# Designing a minibinder against a homeodomain-like protein

The target was the homeodomain-like domain-containing protein of *Insolitispirillum peregrinum*.

Target sequence: MISPSLPALLAELADAIGLPAALAIAHNRGGQMVYIPQPDHLPDSHWLVETVGMDAARTVAAHLGGGCHLIPLGPTGTRATIKTAITDSLQRGLSITQIVAETGVSRRTVERHRATLRQK

Starting binder sequence: NSRRLKRTVKYYDKKISEAEAKGDEEKMIELQKELADEIAKLNPKGEERKKELLEIIENYKKNKDKISKDDLMQRFMVSAYMFVDEVEEEEENQ

In silico complex, binder last:
């Protein structure tokens, strides 16, 4: 089965720490700007450490070099793929809650996309 | 220019996160205030950003039972780095 393409950053993370962990990061903070300290300065309570564990979190921090980063959206991460998935789901009659559950896209993004369609 | 601003933010990022990792909240906040001051010196729009950064610190101090130290770090450092991005974007549009 061919997996959907991942945004470049998530593909890099999946190569470094495995696909399930990379998807957990996207689920937790997709679409958000986050701060990640240098690997030796990650506190045990950091959201990244709580999401994937300290070893994987340090690997991510080392890969990114610390700092502030936009976390991409999950498996429908290309803009066209996300737009298509939301549009198809809306046409099938899925609720916003169901669309969020299936795609990992935030409610705000789904609502914004729905508004741009204007249901002509 | 944005190169000096970015270098300054990265320098303080290292020092602030080091203090946080050691559990030294007083030093962490002292360094955050120093960075806010430096931001105001390094860019004409920095004074407005300094006000936002100081408000983040003040909100944490007033609401320590509701706002964690990790939340403070996220809000503060994202705001500081986003300022670097804004200044870089303005320079690219000139």
């Amino acid at each position: 089965m061919i997996s959907p393409s991942l945004p470049a950053l998530l593909a890099e993370l999946a190569d470094a720490i495995g696909l399930p962990a990379a998807l957990a990061i996207a689920h937790n903070r997709g679409g958000q700007m986050v701060y990640i300290p240098q690997p030796d300065h990650l506190p045990d309570s950091h959201w990244l450490v709580e999401t994937v564990g300290m070893d994987a979190a340090r690997t991510v921090a080392a890969h990114l070099g610390g700092g502030c980063h936009l976390i991409p959206l999950g498996p429908t991460g290309t803009r066209a793929t996300i737009k298509t998935a939301i549009t198809d789901s809306l046409q099938r009659g899925l609720s916003i809650t169901q669309i969020v559950a299936e795609t990992g896209v935030s409610r705000r993004t789904v609502e914004r996309h729905r508004a741009t369609l204007r249901q002509k | 220019n944005s190169r000096r601003l970015k270098r300054t933010v990265k320098y303080y990022d290292k020092k602030i996160s080091e203090a946080e990792a050691k559990g030294d909240e007083e030093k962490m906040i002292e360094l955050q205030k120093e960075l806010a001051d430096e931001i105001a010196k390094l860019n004409p729009k920095g004074e407005e950003r300094k006000k936002e950064l100081l408000e983040i610190i003040e909100n944490y101090k007033k609401n320590k039972d509701k706002i964690s130290k990790d939340d403070l770090m996220q809000r503060f450092m994202v705001s500081a780095y986003m300022f670097v991005d804004e200044v870089e974007e303005e320079e690219e549009n000139q």

No experiment stood behind the structures or binding outcomes described here; all were computed predictions.

## Serine 17 to glutamate

Predicted affinity following the substitution of serine 17 to glutamate turned out much lower. In the binder's first helix, Ser17 had rested against target His41 and hydrogen-bonded to it. The mutant could not be placed reliably on the target, so its contacts were unknown. A longer, charged side chain may not have fitted where a small hydroxyl had.

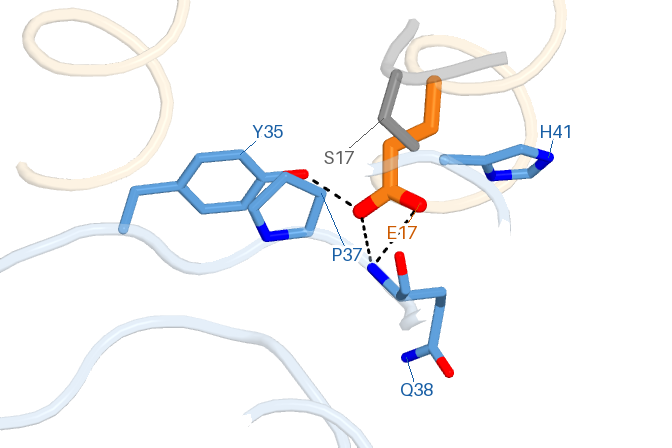
Serine 17 to glutamate near target Tyr35, Pro37, Gln38 and His41, with the old side chain gray, the new one orange and target residues blue. Throughout, dashed lines are the polar contacts of just the one model drawn; the text counts only contacts that most of the models share.

## Glutamine 74 to arginine

The glutamine 74 to arginine mutant was predicted to be strongly detrimental. From the binder's fourth helix, Gln74 had lain against target Tyr35 and hydrogen-bonded to both its backbone and target His46. No trustworthy bound arrangement emerged for the mutant. An amide can donate and accept hydrogen bonds, whereas arginine's bulkier side chain only donates, so it probably could not form the same bridge.

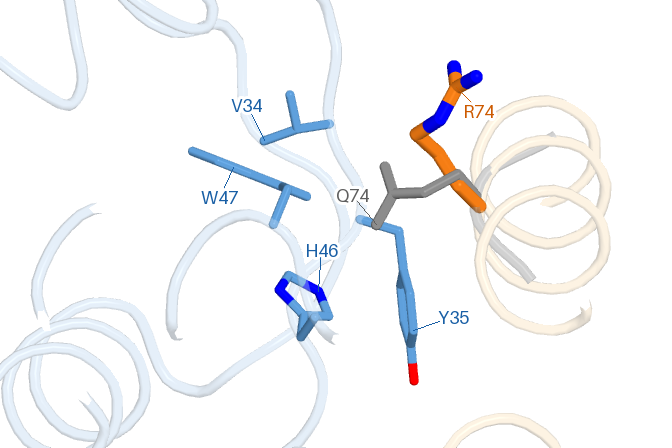
Glutamine 74 to arginine, laid onto the earlier pose, with target Val34, Tyr35, His46 and Trp47.

## Glutamine 74 to asparagine

Changing glutamine 74 to asparagine was expected to reduce affinity sharply. Asn74 kept the hydrogen bond to the backbone of target Tyr35, but lost the packing against that residue and the bond to target His46. With the amide retained and one methylene removed, the result suggested that reach mattered as well as chemistry.

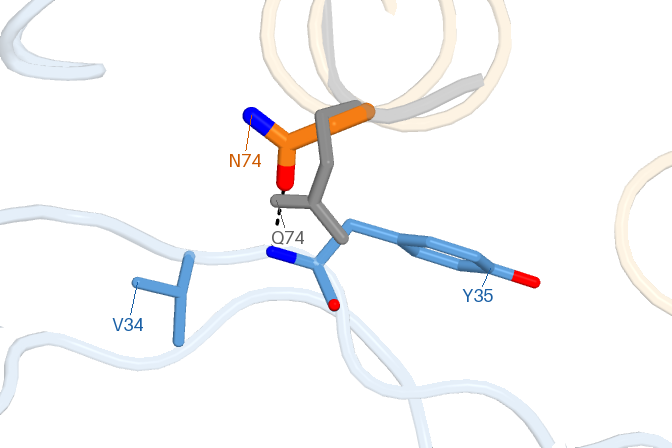
Glutamine 74 to asparagine beside target Val34 and Tyr35, with the old binder laid onto the new pose.

## Tyrosine 81 to tryptophan

Tyrosine 81 to tryptophan, compared with the best design so far, produced looser predicted binding. Tyr81, further along the fourth helix, had covered target Tyr35, Gly67 and Cys68, while Trp81 reached only Cys68. The larger ring system apparently sat less well on this patch, and the starting design remained the best so far.

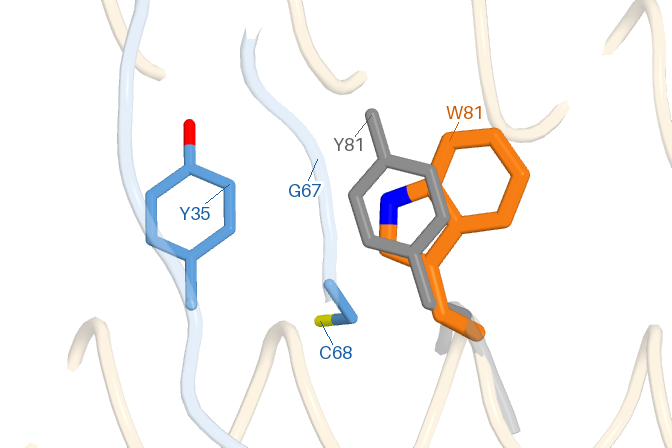
Tyrosine 81 to tryptophan with target Tyr35, Gly67 and Cys68.

## Alanine 21 to phenylalanine

Computed affinity after changing alanine 21 to phenylalanine came out higher. Ala21, in the first helix, had only grazed target His41. The phenyl ring settled against both His41 and Leu42 in that target loop, probably burying surface that a methyl group could not reach. Although binder Val78 lost contact with target Tyr35, this mutant became the best design so far, and Phe21 was carried forward.

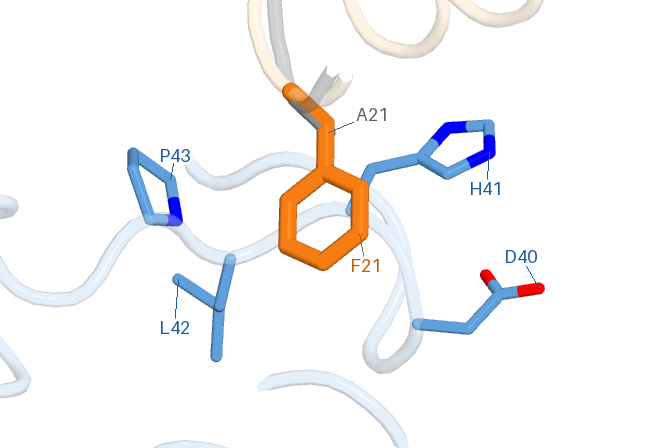
Alanine 21 to phenylalanine beside target Asp40, His41, Leu42 and Pro43, with the old binder laid onto the new pose.

## Tyrosine 81 to phenylalanine

The prediction for tyrosine 81 to phenylalanine was strongly unfavorable. Phe81 met the same target residues as the tyrosine had: Tyr35, Gly67 and Cys68. Only the hydroxyl was removed, and it had shown no hydrogen bond to the target, so the contacts did not explain the loss.

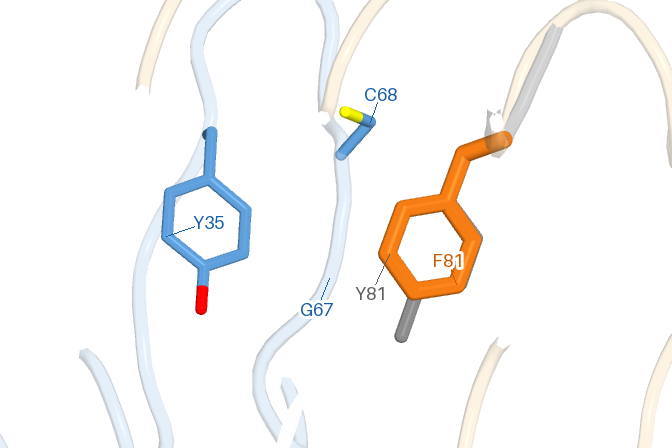
Tyrosine 81 to phenylalanine against target Tyr35, Gly67 and Cys68, with the old binder laid onto the new pose.

## Arginine 75 to leucine

Incorporating arginine 75 to leucine was predicted to reduce affinity. Arg75, in the fourth helix, had touched target Ala101, outside the main site; Leu75 met target Leu94, Gln98 and Glu102 instead. Binder Asp71 gained a salt bridge with target Arg92 and Val78 regained target Tyr35, while binder Met82 left target Met33. The added contacts brought no net benefit, perhaps because leucine suited the partly polar surroundings poorly.

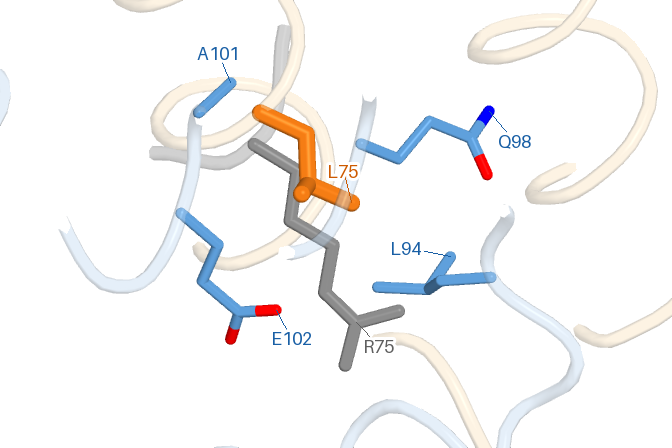
Arginine 75 to leucine with target Leu94, Gln98, Ala101 and Glu102.

## Phenylalanine 21 to asparagine

Phenylalanine 21 to asparagine gave much looser modelled binding than the best design so far. Asn21 stayed against target His41 and hydrogen-bonded to its backbone, but no longer reached Leu42. Binder Ser17 switched its hydrogen bond from target His41 to Tyr35, which Val78 also touched again. A new polar bond seemed a poor exchange for the ring's broad nonpolar surface.

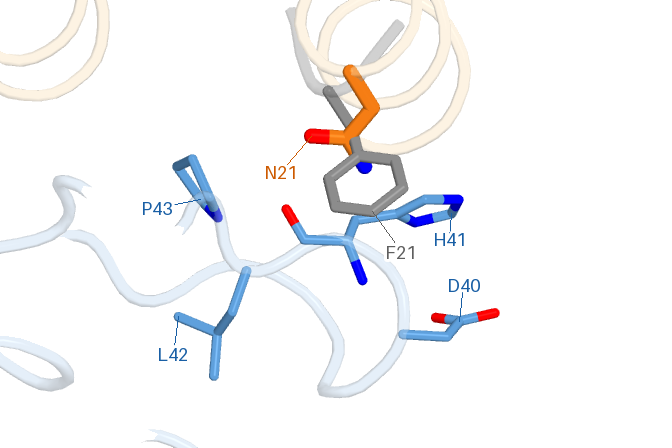
Phenylalanine 21 to asparagine with target Asp40, His41, Leu42 and Pro43.

## Glutamine 74 to arginine, revisited

With Phe21 now present, predicted affinity following glutamine 74 to arginine turned out far lower. The binder shifted, and Arg74 bonded to the backbone of target Ala101 instead of bridging Tyr35 and His46. Binder Lys14 picked up target Gln38, but Val78 lost target Val34 and Tyr81 lost target Tyr35. This suggested that the glutamine helped hold the fourth helix in register.

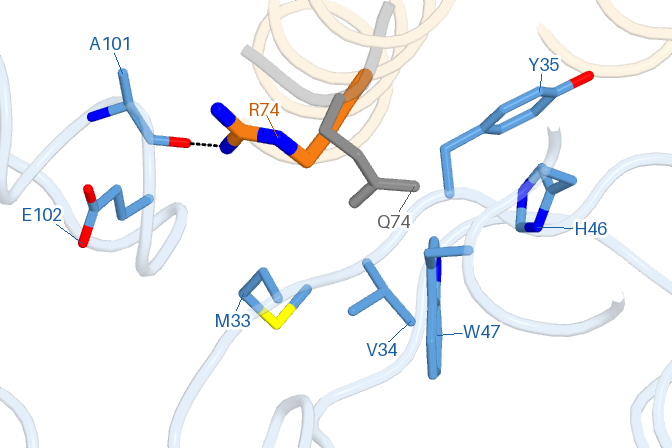
Glutamine 74 to arginine with target Met33, Val34, Tyr35, His46, Trp47, Ala101 and Glu102.

## Glutamate 20 to tyrosine

The glutamate 20 to tyrosine mutant was computed to be beneficial. Glu20, in the first helix, had made only glancing contact with target Pro43, whereas Tyr20 lay against both Pro43 and His46. Aromatic rings often stack well on proline and histidine, which plausibly explained the gain. Binder Glu18 also gained a backbone hydrogen bond to target His41, and Val78 recovered target Tyr35. Tyr20 was carried forward with Phe21 in the new best design so far.

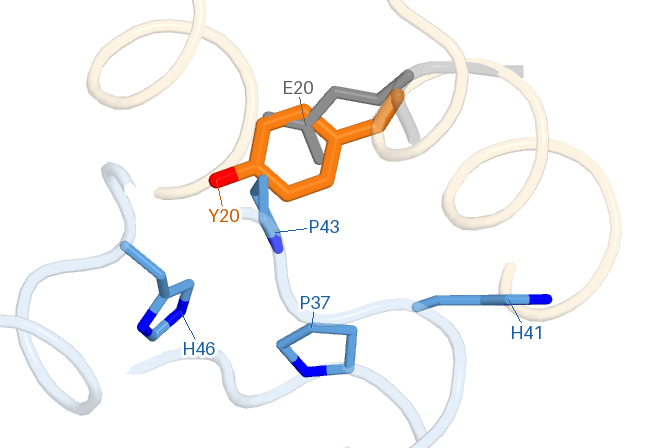
Glutamate 20 to tyrosine with target Pro37, His41, Pro43 and His46.

## Aspartate 70 to glutamate

Changing aspartate 70 to glutamate was expected to lower affinity. Asp70, in the fourth helix, had sat against target Ser45 and hydrogen-bonded to it. The longer Glu70 moved to target His46 and Trp47, bonding to the latter's backbone. Meanwhile binder Tyr20 and Gln74 both lost His46, and Val78 lost target Tyr35. The charge was unchanged, so the extra length had probably disturbed the arrangement around His46.

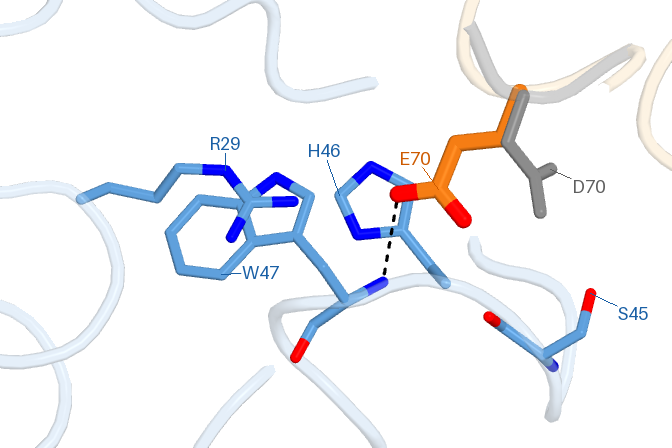
Aspartate 70 to glutamate near target Arg29, Ser45, His46 and Trp47, with the old binder laid onto the new pose.

## Methionine 77 to alanine

Methionine 77 to alanine, set against the best design so far, produced much looser predicted binding. Both side chains touched target Tyr35 from the fourth helix, but alanine offered far less surface. Binder Gln74 also lost its bond to target His46, and Val78 drew away from Tyr35. Methionine's bulk may have supported its neighbors as well as covering the target's ring.

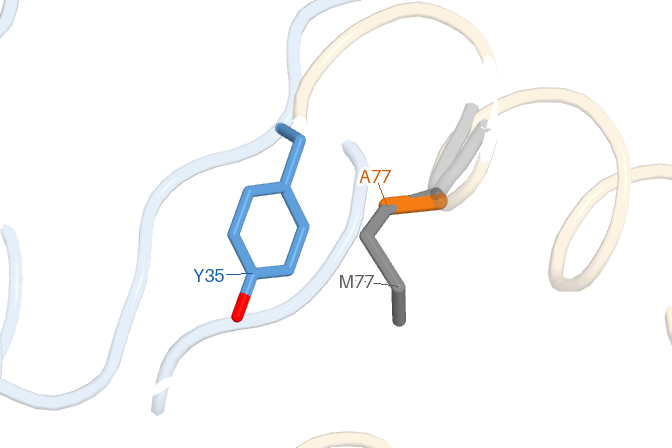
Methionine 77 to alanine beside target Tyr35.

## Tyrosine 81 to tryptophan, revisited

With Tyr20 and Phe21 present, modelled affinity after tyrosine 81 to tryptophan came out much lower. This time Trp81 kept target Tyr35 and Cys68, but it again missed Gly67. Binder Arg49 also came close to target Arg112, a potentially repulsive pairing. Either a poorer ring fit or the like charges could have contributed.

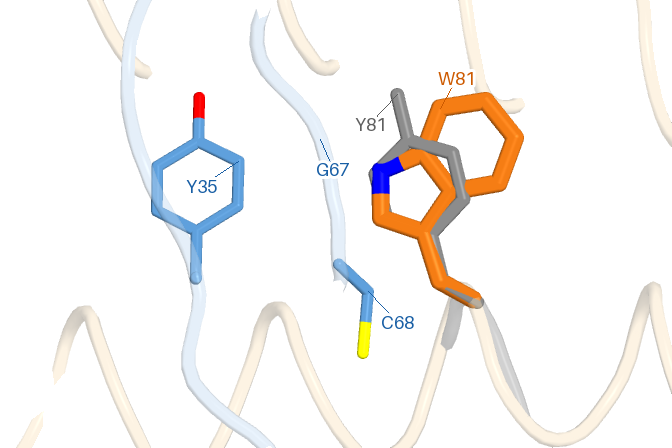
Tyrosine 81 to tryptophan against target Tyr35, Gly67 and Cys68, with the old binder laid onto the new pose.

## Phenylalanine 21 to leucine

The computed verdict on phenylalanine 21 to leucine was strongly detrimental. Phe21 by now spanned target His41, Leu42 and Pro43, and Leu21 missed Leu42. Binder Ser17 and Glu18 lost their hydrogen bonds to His41, with Ser17 turning to target Tyr35, and binder Tyr20 traded target His46 for a bond to Ser45. Hydrophobicity alone seemed insufficient; the ring's size and flatness probably mattered.

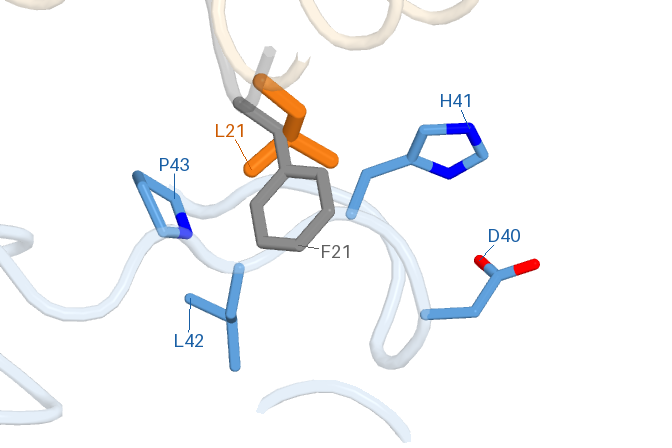
Phenylalanine 21 to leucine beside target Asp40, His41, Leu42 and Pro43, with the old binder laid onto the new pose.

## Phenylalanine 21 to asparagine, revisited

Incorporating phenylalanine 21 to asparagine alongside Tyr20 was predicted to cut affinity greatly. Asn21 bonded to the backbone of target His41 but gave up all the ring's packing along the loop. Binder Ser17, Glu18 and Tyr20 rearranged just as they had with leucine, suggesting that Phe21 helped seat this whole stretch of helix.

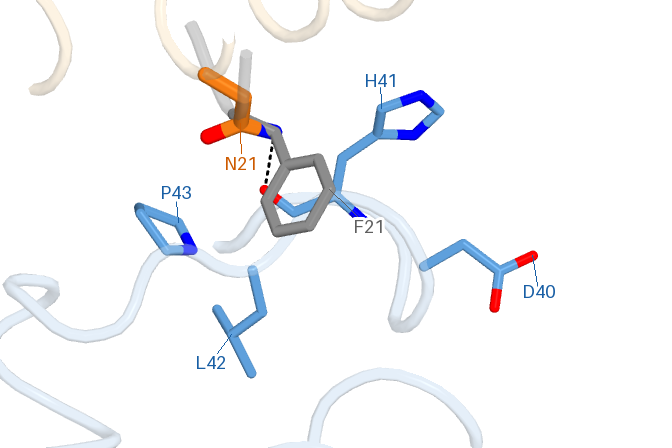
Phenylalanine 21 to asparagine near target Asp40, His41, Leu42 and Pro43.

## Methionine 73 to asparagine

Methionine 73 to asparagine gave far looser predicted binding than the best design so far. Like the methionine, Asn73 touched target Tyr35 from the fourth helix. Binder Met82 gained target Thr97 and Val100, and binder Glu86 formed a salt bridge with target Arg107, but Glu18 lost its backbone bond to target His41. The contacts did not clearly explain so large a drop, though a short polar amide was probably a poorer partner for the aromatic ring.

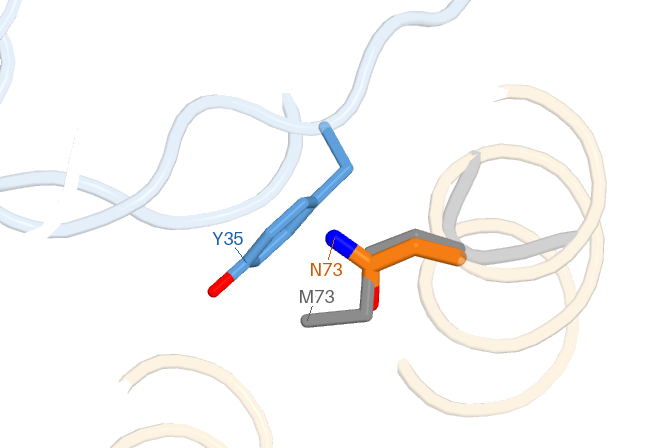
Methionine 73 to asparagine beside target Tyr35, with the old binder laid onto the new pose.

## The final design and what the target wanted

The best design overall combined alanine 21 to phenylalanine with glutamate 20 to tyrosine. It was predicted to bind far better than the starting design, with a confidently modelled interface.

Final binder sequence: NSRRLKRTVKYYDKKISEAYFKGDEEKMIELQKELADEIAKLNPKGEERKKELLEIIENYKKNKDKISKDDLMQRFMVSAYMFVDEVEEEEENQ

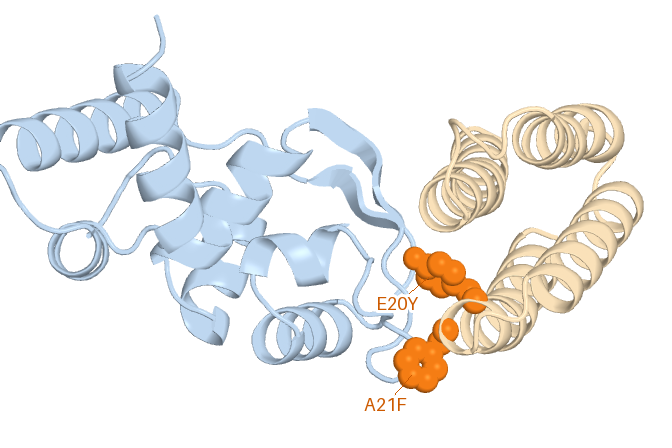
The whole final complex, with the target pale blue, the binder pale orange and the side chains that differ from the start as orange spheres.

The predictions favored a binder that gripped two neighboring features. The first was the target strand bearing Tyr35, a residue surrounded by binder Asp13, Met73, Gln74, Met77, Val78 and Tyr81, with Met82 reaching target Met33. Here they favored long nonpolar side chains at 73 and 77, glutamine at 74 to bridge to target His46, and tyrosine over the other aromatics tried at 81. Asp13, Val78 and Met82 were never varied.

The second was the target loop from His41 to His46. There the predictions favored aromatic rings at binder positions 20 and 21, and short hydrogen-bonding side chains nearby: Ser17 for target His41 and Asp70 for target Ser45.

They disfavored lengthening positions 17 or 70 to glutamate, replacing Gln74 with a longer or shorter residue, shrinking either methionine at 73 or 77, removing the ring at 21, and putting leucine in place of Arg75. Mutants that gained contacts outside the main site all fared worse, while both predicted improvements came from placing an aromatic ring where the binder had only skimmed the loop.